The starting design is an arginine-rich, 86-residue minibinder that lays two helices against bacterial 7,8-dihydroneopterin aldolase, an enzyme of folate synthesis.

Target sequence: MTKARRLGARPAEAQDEILIQGIRIPCALGVTATERKMRRPVLVDLELGLDLERAGITDRLSDTVDYGAVYQVVEEVANQRDYRLVESLCEEIIEAIFDAFPVDEIQITARKFAPLAGSVEHTGVRLRRYRSV

Starting binder sequence: RRRLSRREAYYLYQYRRAARRLRRMIRLYRRARRAARNNPDDDPDDARARLSNLRWTIRRIIRELRLVAKRLRLLIRNRRRRRRRR

Modelled complex:
């Protein structure tokens, strides 16, 4: 299979993405020790950048990234320790996904609920990272 | 407690980070291996590819860990030499 047929029609920064959205993972997360005593859900959305052309041709799971395997990585990171900041949880998730899968780019959106009781329903972060060469 | 130089602190941080990454990948490898044994109906090629990729990553992180440890040891040795010169 050659890639030359459509190379000139696609911008270099436009990359295929796998979407894994609505990951709900219990995590001991918060600035205070009281907050960290309870494992509360963090909602995680992932967008994973990689070339999906081969998987589309071969129809083989080994040529793409299995979302079940990605979920297991997120679960492992959330369970490995307590976190004070959602930013730190996200950085660890990004690092673990880059280690475990051949993806080029990761965008993560993570939200935690009720961080200010009665005033804010959730807060969150969105990070984008590219694989280091 | 002895204060670390800026370079020593950098390589110690990198060493600790690589060690965390290694432990995580080993746990993921063990989990994937158990899943492959416990689910024989899964496509064996997919299981083999996942285990191979994790093993390759583990080997890569071990190489990173060894390099960082070597740099840190050299920095400590060089600082001790300078302290002893008169």
């Amino acid at each position: 299979m050659t890639k030359a047929r459509r190379l000139g029609a696609r911008p270099a920064e436009a990359q295929d993405e796998i979407l894994i959205q609505g990951i709900r993972i219990p995590c001991a997360l918060g600035v205070t020790a009281t907050e960290r005593k309870m494992r509360r859900p963090v909602l995680v959305d992932l967008e994973l950048g990689l070339d999906l052309e081969r998987a589309g041709i071969t129809d083989r799971l080994s040529d793409t990234v299995d979302y079940g395997a990605v979920y297991q990585v997120v679960e492992e990171v959330a369970n490995q320790r307590d976190y004070r900041l959602v930013e730190s949880l996200c950085e660890e998730i990004i690092e673990a996904i880059f280690d475990a899968f051949p993806v080029d780019e990761i965008q993560i959106t993570a939200r935690k609920f009720a961080p200010l009781a009665g005033s804010v329903e959730h807060t969150g972060v969105r990070l984008r990272r590219y694989r280091s060469v | 407690r002895r204060r670390l130089s800026r370079r020593e602190a950098y390589y110690l941080y990198q060493y600790r980070r690589a060690a965390r990454r290694l432990r995580r990948m080993i746990r993921l490898y063990r989990r994937a291996r158990r899943a492959a044994r416990n689910n024989p109906d899964d496509d064996p090629d997919d299981a083999r590819a996942r285990l191979s990729n994790l093993r390759w990553t583990i080997r890569r992180i071990i190489r990173e860990l060894r390099l960082v440890a070597k740099r840190l040891r050299l920095l400590i040795r060089n600082r001790r030499r300078r302290r002893r010169r008169r």

The binder's first helix faces an acidic surface that includes target Glu75, Glu76, Glu92, Glu95 and Asp99. Its second helix reaches target Leu61, Ser62, Ala69 and Asp99. All structures and outcomes here are computed predictions, untested by experiment. Each trial alters the baseline, meaning the best design so far.

## Trial 1

Q: Binder Arg21 lies against target Glu95 and pairs with Asp99, while binder Met25 rests on target Asp99 and Ala100. Binder Ala49 grazes target Ser62, and binder Arg50 meets target Ala69. What is your call on p.Arg21His/p.Met25Trp/p.Ala49Glu/p.Arg50Met: keep, cut or indifferent?

A: Cut; predicted binding worsens greatly, and no reliable pose emerges. Removing positive charge opposite an acidic surface may contribute, but no single substitution can be blamed.

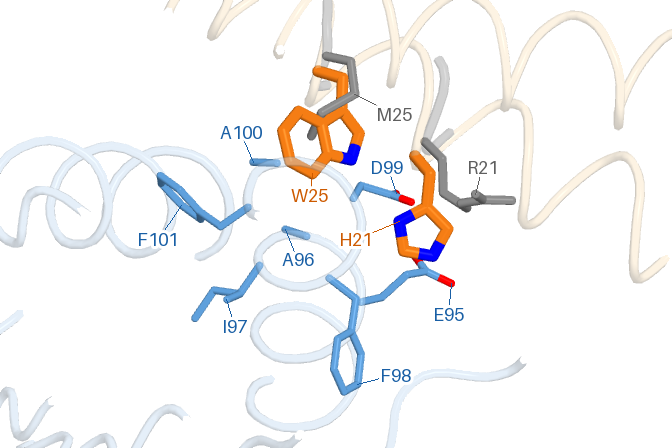
The p.Arg21His/p.Met25Trp substitutions are overlaid on the earlier pose near target Glu95, Asp99 and Ala100, with old side chains gray, new ones orange and target residues blue. Dashes in these pictures mark polar contacts in a single prediction; some don't hold up in repeat predictions, and the text doesn't count them.

## Trial 2

Q: Binder Arg20 pairs with target Glu92, and binder Arg31 with target Glu75 while leaning on Gln72. Binder Met25 covers target Asp99 and Ala100, and binder Ala49 skims target Ser62. What does p.Arg20Asn/p.Met25Gln/p.Arg31His/p.Ala49Gly do to the strength of the complex?

A: It sharply weakens the modelled complex, leaving the binder's placement uncertain. Lost salt bridges and a helix-loosening glycine are both plausible causes.

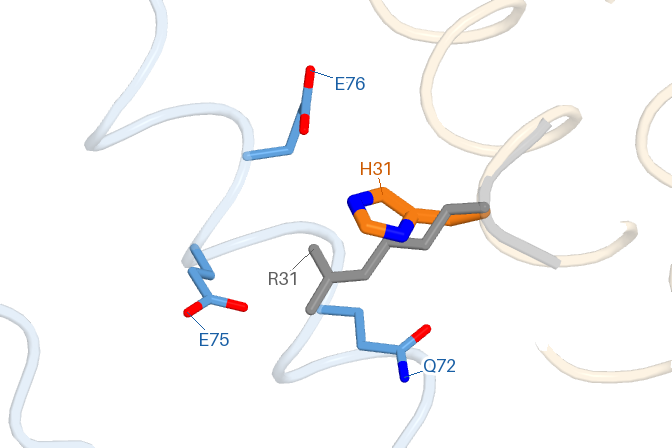
The p.Arg31His substitution is overlaid on the earlier pose near target Gln72, Glu75 and Glu76.

## Trial 3

Q: Asp45, on the binder's second helix, has no lasting target contact. How does p.Asp45Glu stack up against the baseline on binding?

A: Roughly level in the prediction, so the baseline stands. The longer side chain forms a salt bridge with target Arg60, perhaps too exposed to water to add much.

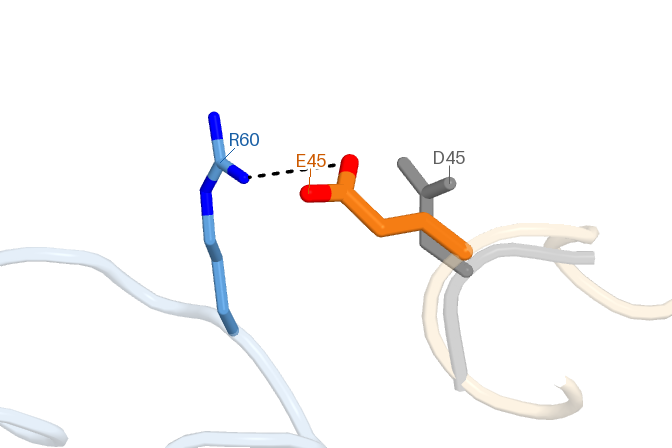
The p.Asp45Glu substitution appears with target Arg60.

## Trial 4

Q: Leu28, on the binder's first helix, nestles against target Val73 and Glu76. How would p.Leu28Ala change the interaction?

A: It would be expected to weaken it. Alanine makes no stable contact, and the salt bridges from binder Arg24 to target Glu92 and binder Arg31 to target Glu75 disappear, though other contacts form. Leucine's bulk probably helps seat the helix.

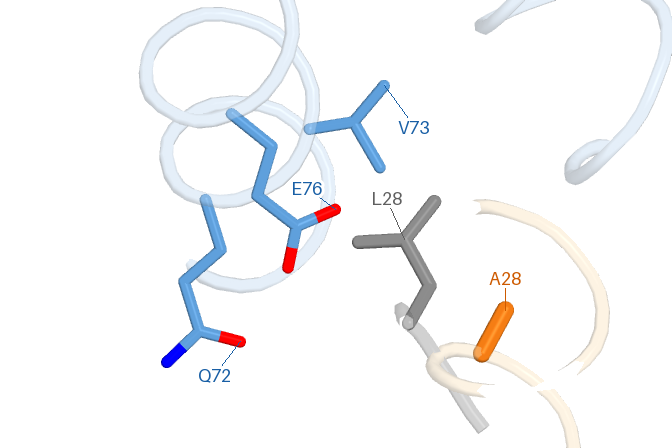
The p.Leu28Ala substitution appears with target Gln72, Val73 and Glu76.

## Trial 5

Q: Binder Arg24, on the first helix, lies across target Val77 and Ala96, hydrogen-bonds to Gln80 and pairs with Glu92 and Glu95. What is your call on p.Arg24Lys: keep, cut or indifferent?

A: Cut; predicted binding falls steeply, with no dependable pose. Lysine keeps the charge, which suggests that this design relies on arginine's broad guanidinium group to engage several partners at once.

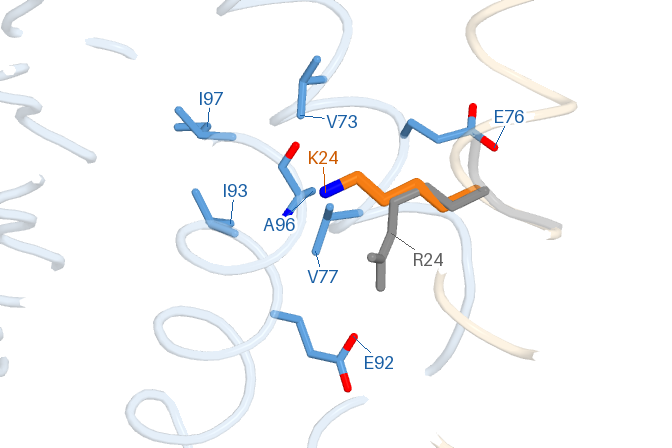
The p.Arg24Lys substitution is overlaid on the earlier pose near target Val77, Glu92 and Ala96.

## Trial 6

Q: Binder Arg31, further along that helix, touches target Gln72 and pairs with Glu75. What does p.Arg31Tyr do to the strength of the complex?

A: It weakens the modelled complex. Tyrosine finds no lasting partner, the binder shifts, and its Arg24 loses the salt bridges to target Glu92 and Glu95. The original charge pair may help hold the helix in register.

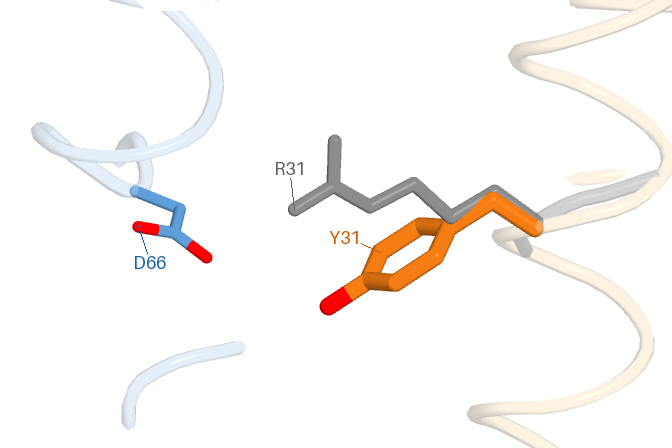
The p.Arg31Tyr substitution appears with target Asp66, the old binder overlaid on the new pose.

## Trial 7

Q: Binder Arg17, on the first helix, lies along target Glu95 and forms a salt bridge with it. How does p.Arg17Val compare with the baseline on binding?

A: It is predicted to fall behind. Valine only brushes target Glu95, and binder Arg24 loses touch with target Val77. A short, neutral side chain seems to lack the reach and charge this site favors.

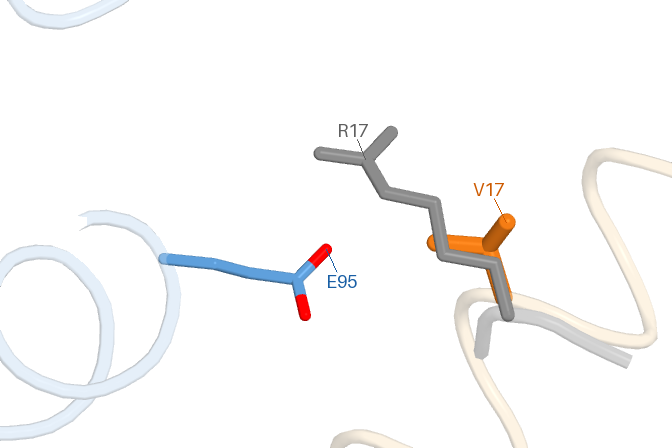
The p.Arg17Val substitution appears with target Glu95.

## Trial 8

Q: Binder Thr57, on the second helix, rests against target Asp99 and hydrogen-bonds to its backbone. How would p.Thr57Ser change the interaction?

A: It would be expected to strengthen it, and this variant becomes the baseline. Serine keeps the hydrogen bond, binder Arg60 gains one to the same backbone, and binder Ile61 meets target Asp99. Binder Arg50 trades target Ala69 for a salt bridge with Asp66, while binder Arg20 releases target Glu92. Dropping the methyl group may let the helix settle closer.

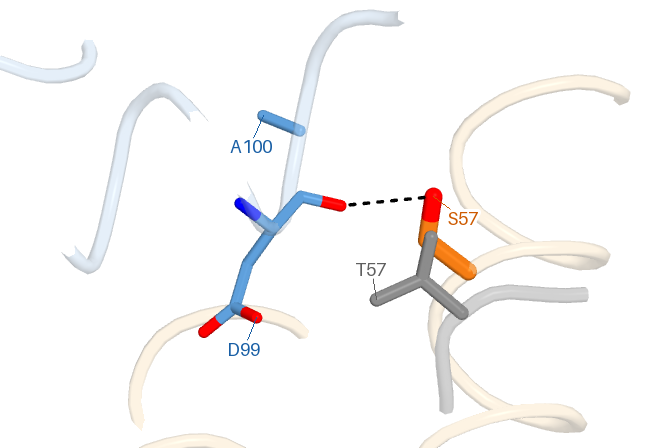
The p.Thr57Ser substitution appears with target Asp99 and Ala100.

## Trial 9

Q: Binder Asp46, on the second helix, touches target Leu61. What is your call on p.Asp46Tyr: keep, cut or indifferent?

A: Indifferent; predicted binding is flat, and the baseline stays. Tyrosine spreads over target Leu61, Ser62 and Asp66, hydrogen-bonding to the last. That gain may be offset as binder Arg50 loses its salt bridge to target Asp66 and binder Arg60 and Ile61 lose their new contacts with target Asp99.

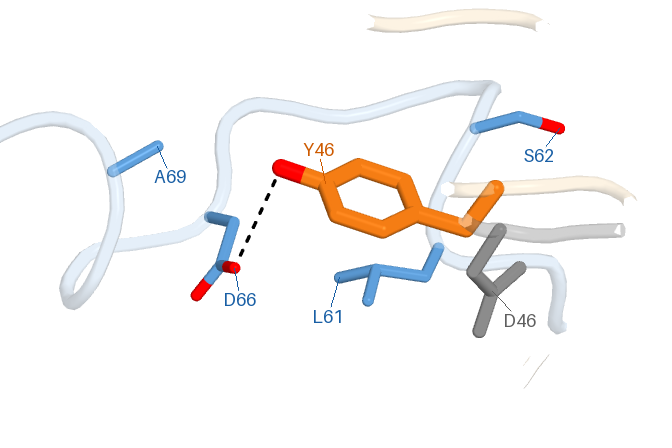
The p.Asp46Tyr substitution appears with target Leu61, Ser62 and Asp66.

## Trial 10

Q: Binder Arg21, on the first helix, runs along target Glu95 and Asp99, pairing with the latter. What does p.Arg21Tyr do to the strength of the complex?

A: It greatly weakens the predicted complex, and no trustworthy pose remains. A neutral ring presumably cannot replace a positive charge between these carboxylates.

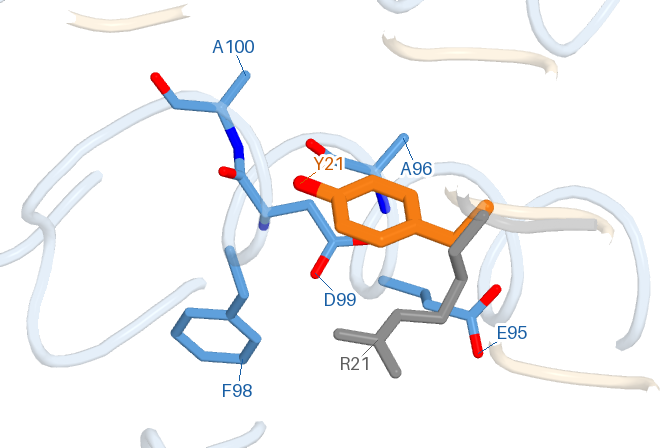
The p.Arg21Tyr substitution is overlaid on the earlier pose near target Glu95 and Asp99.

## Trial 11

Q: Binder Arg24 now contacts target Val77 and Ala96, hydrogen-bonds to Gln80 and pairs with Glu95. How does p.Arg24Tyr stack up against the baseline?

A: Far behind in predicted binding. Tyrosine still meets target Val77 and Ala96, and hydrogen-bonds to Asp99 and the Ala96 backbone. The position's salt bridge is gone and binder Arg20 approaches the like-charged target Arg81, but salt bridges form elsewhere, so the contacts do not fully explain so large a drop.

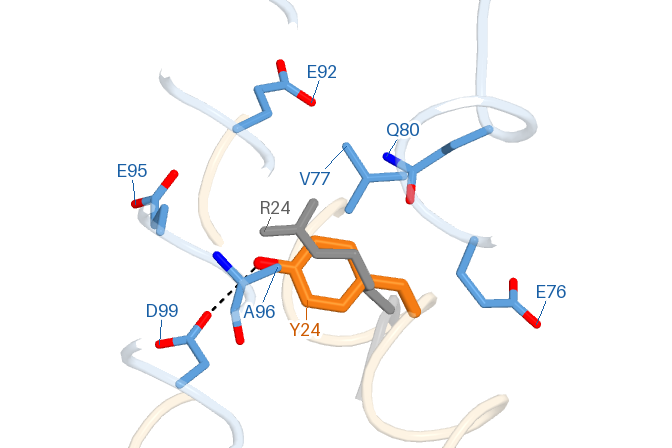
The p.Arg24Tyr substitution appears with target Val77, Glu95, Ala96 and Asp99.

## Trial 12

Q: Binder Arg21 still lies against target Glu95 and pairs with Asp99. How would p.Arg21Asn change the interaction?

A: It would be expected to weaken it severely, and the binder cannot be placed with confidence. A small polar residue fares as poorly as an aromatic one, suggesting a need for arginine's charge and reach.

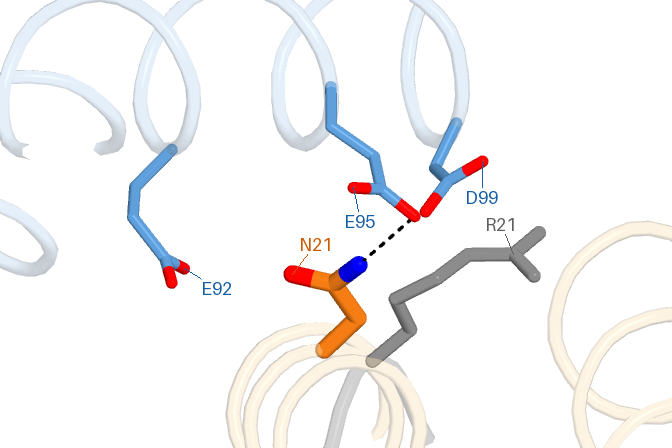
The p.Arg21Asn substitution appears with target Glu92, Glu95 and Asp99.

## Trial 13

Q: Binder Leu28 sits against target Val73 and Glu76. What is your call on p.Leu28Trp: keep, cut or indifferent?

A: Cut; predicted binding worsens. Tryptophan retains those partners, reaches target Ala96 and Ala100, and hydrogen-bonds to Glu76. However, binder Arg31 and Arg50 lose their respective salt bridges to target Glu75 and Asp66. The large ring may gain its contacts at the expense of the wider fit.

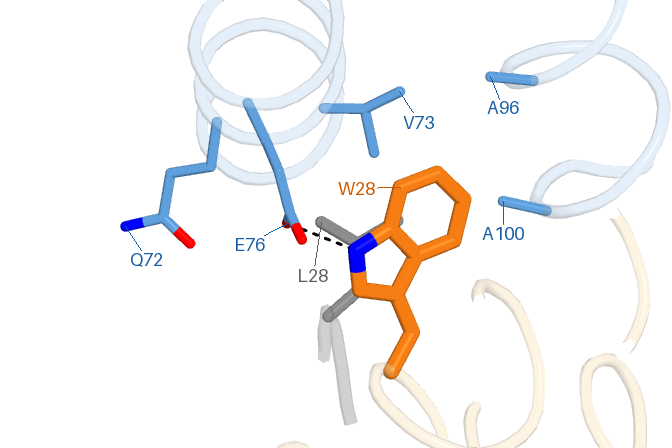
The p.Leu28Trp substitution appears with target Val73, Glu76, Ala96 and Ala100.

## Trial 14

Q: With binder Leu28 still against target Val73 and Glu76, what does p.Leu28Ile do to the strength of the complex?

A: Nothing notable in the prediction, so leucine stays. Isoleucine touches the same residues. Taken with alanine and tryptophan, this points to a preference for a medium-sized hydrophobic side chain.

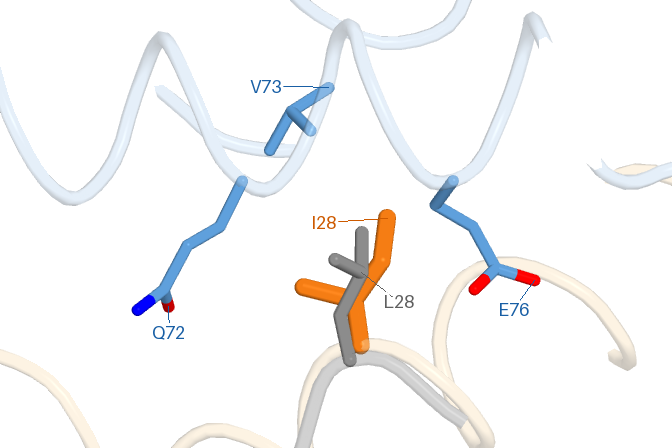
The p.Leu28Ile substitution appears with target Gln72, Val73 and Glu76.

## Trial 15

Q: Binder Asn53, on the second helix, makes no consistent target contact. How does p.Asn53Phe compare with the baseline?

A: It comes out ahead in predicted binding and becomes the baseline. The ring settles against target Ala100, Phe101 and Pro102, probably burying a nonpolar patch that asparagine leaves unused. Binder Arg50 gains a hydrogen bond to the target's Ala100 backbone, and binder Asp46 bonds to target Ser62, although the first helix loses some packing.

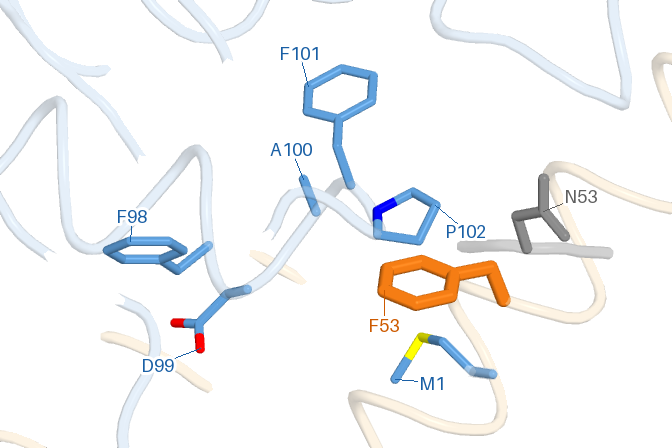
The p.Asn53Phe substitution appears with target Ala100, Phe101 and Pro102.

## Trial 16

Q: Binder Ala9 has no regular target partner, while binder Arg24 pairs with target Glu95 and touches Ala96. Binder Asp45 grazes target Arg60 and Ser62, and binder Asp46 meets target Leu61 and hydrogen-bonds to Ser62. How would p.Ala9Glu/p.Arg24Leu/p.Asp45Glu/p.Asp46Tyr change the interaction?

A: It would be expected to strengthen it, and all four substitutions enter the baseline. Binder Glu9 finds no lasting partner, and binder Leu24 leans on target Glu76. Binder Glu45 pairs with target Arg60 and hydrogen-bonds to Ser62, while binder Tyr46 covers target Leu61, Ser62 and Asp66. A close approach between binder Arg60 and the like-charged target Arg131 also disappears.

No substitution can take sole credit: those at binder positions 45 and 46 are each neutral alone in earlier baselines. A better-anchored second helix may make binder Arg24 dispensable, or leucine may fit where lysine and tyrosine do not.

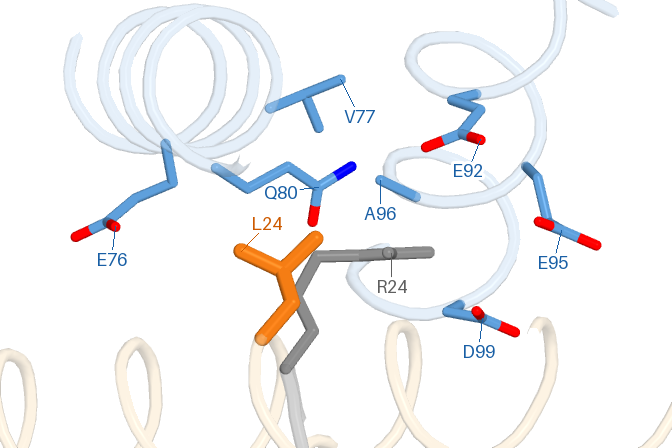
The p.Arg24Leu substitution appears with target Glu76, Val77, Glu95 and Ala96.

## Trial 17

Q: Binder Ile62, on the second helix, has no persistent target contact. What is your call on p.Ile62Arg: keep, cut or indifferent?

A: Indifferent; predicted binding is flat, and isoleucine stays. Arginine finds no partner either, probably because the position lies outside the interface.

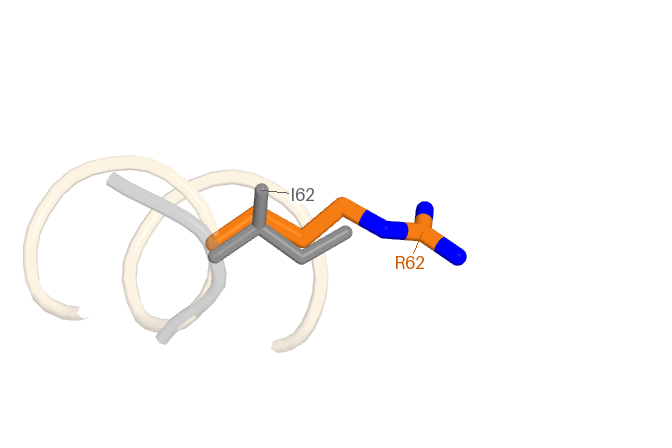
The p.Ile62Arg substitution appears with no target residue near enough to draw.

## Trial 18

Q: Binder Arg21 pairs with target Glu95 and Asp99, and binder Arg31 with target Glu75 and Glu76. Binder Leu24 touches target Glu76, and binder Tyr46 covers target Leu61, Ser62 and Asp66. What does p.Arg21Tyr/p.Leu24Met/p.Arg31Lys/p.Tyr46Leu do to the strength of the complex?

A: It drastically weakens the modelled complex, leaving no credible pose. Since p.Arg21Tyr alone does similar damage in an earlier baseline, it could be sufficient here; the other effects remain unresolved.

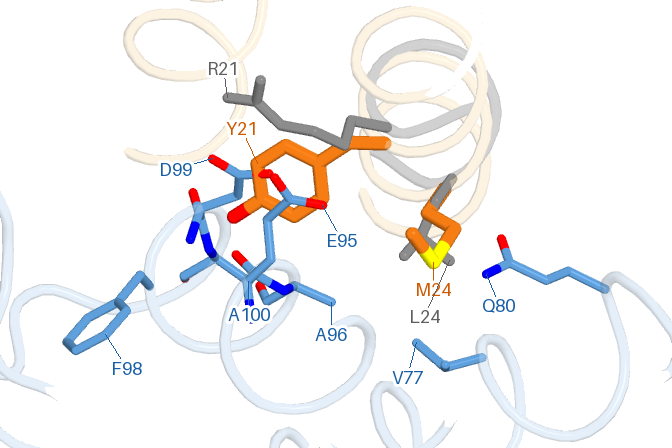
The p.Arg21Tyr/p.Leu24Met substitutions are overlaid on the earlier pose near target Val77, Glu95 and Asp99.

## Trial 19

Q: Binder Tyr46 lies over target Leu61, Ser62 and Asp66. How does p.Tyr46Glu stack up against the baseline?

A: Behind it in predicted binding, so tyrosine stays. Glutamate keeps target Leu61 and Ser62 but loses Asp66, and binder Arg31 loses its salt bridge to target Glu75. Repulsion from target Asp66 may contribute, though the shorter aspartate matches tyrosine in an earlier baseline, so reach or context probably matters too.

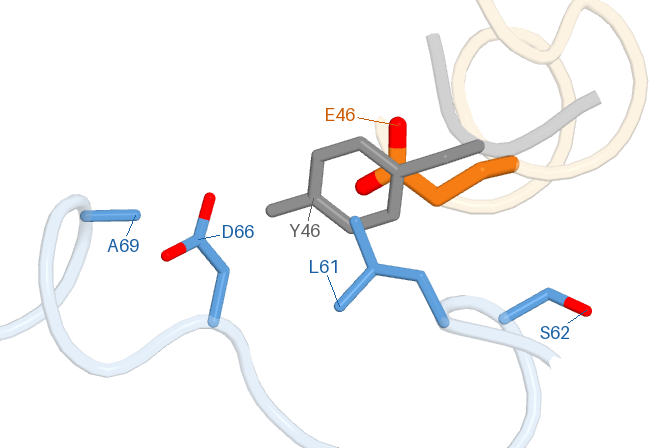
The p.Tyr46Glu substitution appears with target Leu61, Ser62 and Asp66.

## The resulting design

The best design comes from trial 16 and carries p.Ala9Glu/p.Arg24Leu/p.Asp45Glu/p.Asp46Tyr/p.Asn53Phe/p.Thr57Ser. Its predicted binding is far better than the starting design's, and its interface is modelled with confidence.

Final binder sequence: RRRLSRREEYYLYQYRRAARRLRLMIRLYRRARRAARNNPDDDPEYARARLSFLRWSIRRIIRELRLVAKRLRLLIRNRRRRRRRR

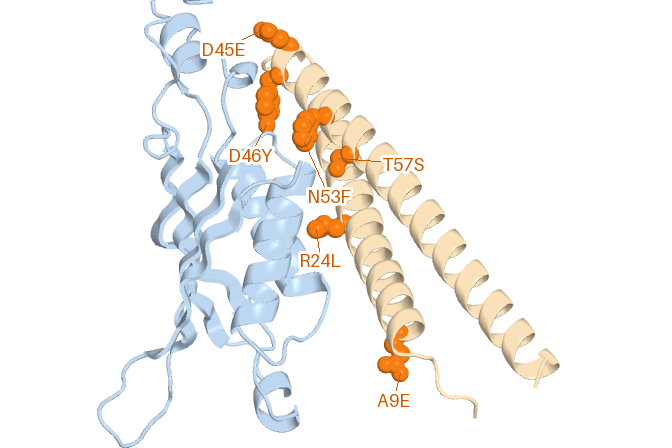
The whole final complex shows the target in pale blue and the binder in pale orange, with side chains that differ from the start as orange spheres.

On the binder's first helix, the predictions favor arginines at positions 17 and 21 facing the target's Glu95 and Asp99 patch, and another at position 31 facing target Glu75 and Glu76. Binder position 28 suits leucine or isoleucine against target Val73. Binder position 24 accepts arginine, or leucine alongside the substitutions that accompany it.

On the binder's second helix, they favor phenylalanine at position 53 against target Ala100, Phe101 and Pro102, and a small serine at position 57 bonding to the target's Asp99 backbone. Each improves predicted binding as a single substitution. Binder Glu45 and Tyr46 engage the target from Arg60 to Asp66, but show a gain over the original aspartates only within a combined change.

The predictions argue against replacing binder Arg17, Arg21 or Arg31 with neutral residues, putting lysine or tyrosine at position 24, making position 28 very small or very large, and exchanging Tyr46 for glutamate. They favor side chains that suit the local surface without unsettling the rest of the interface, since added contacts alone do not reliably help.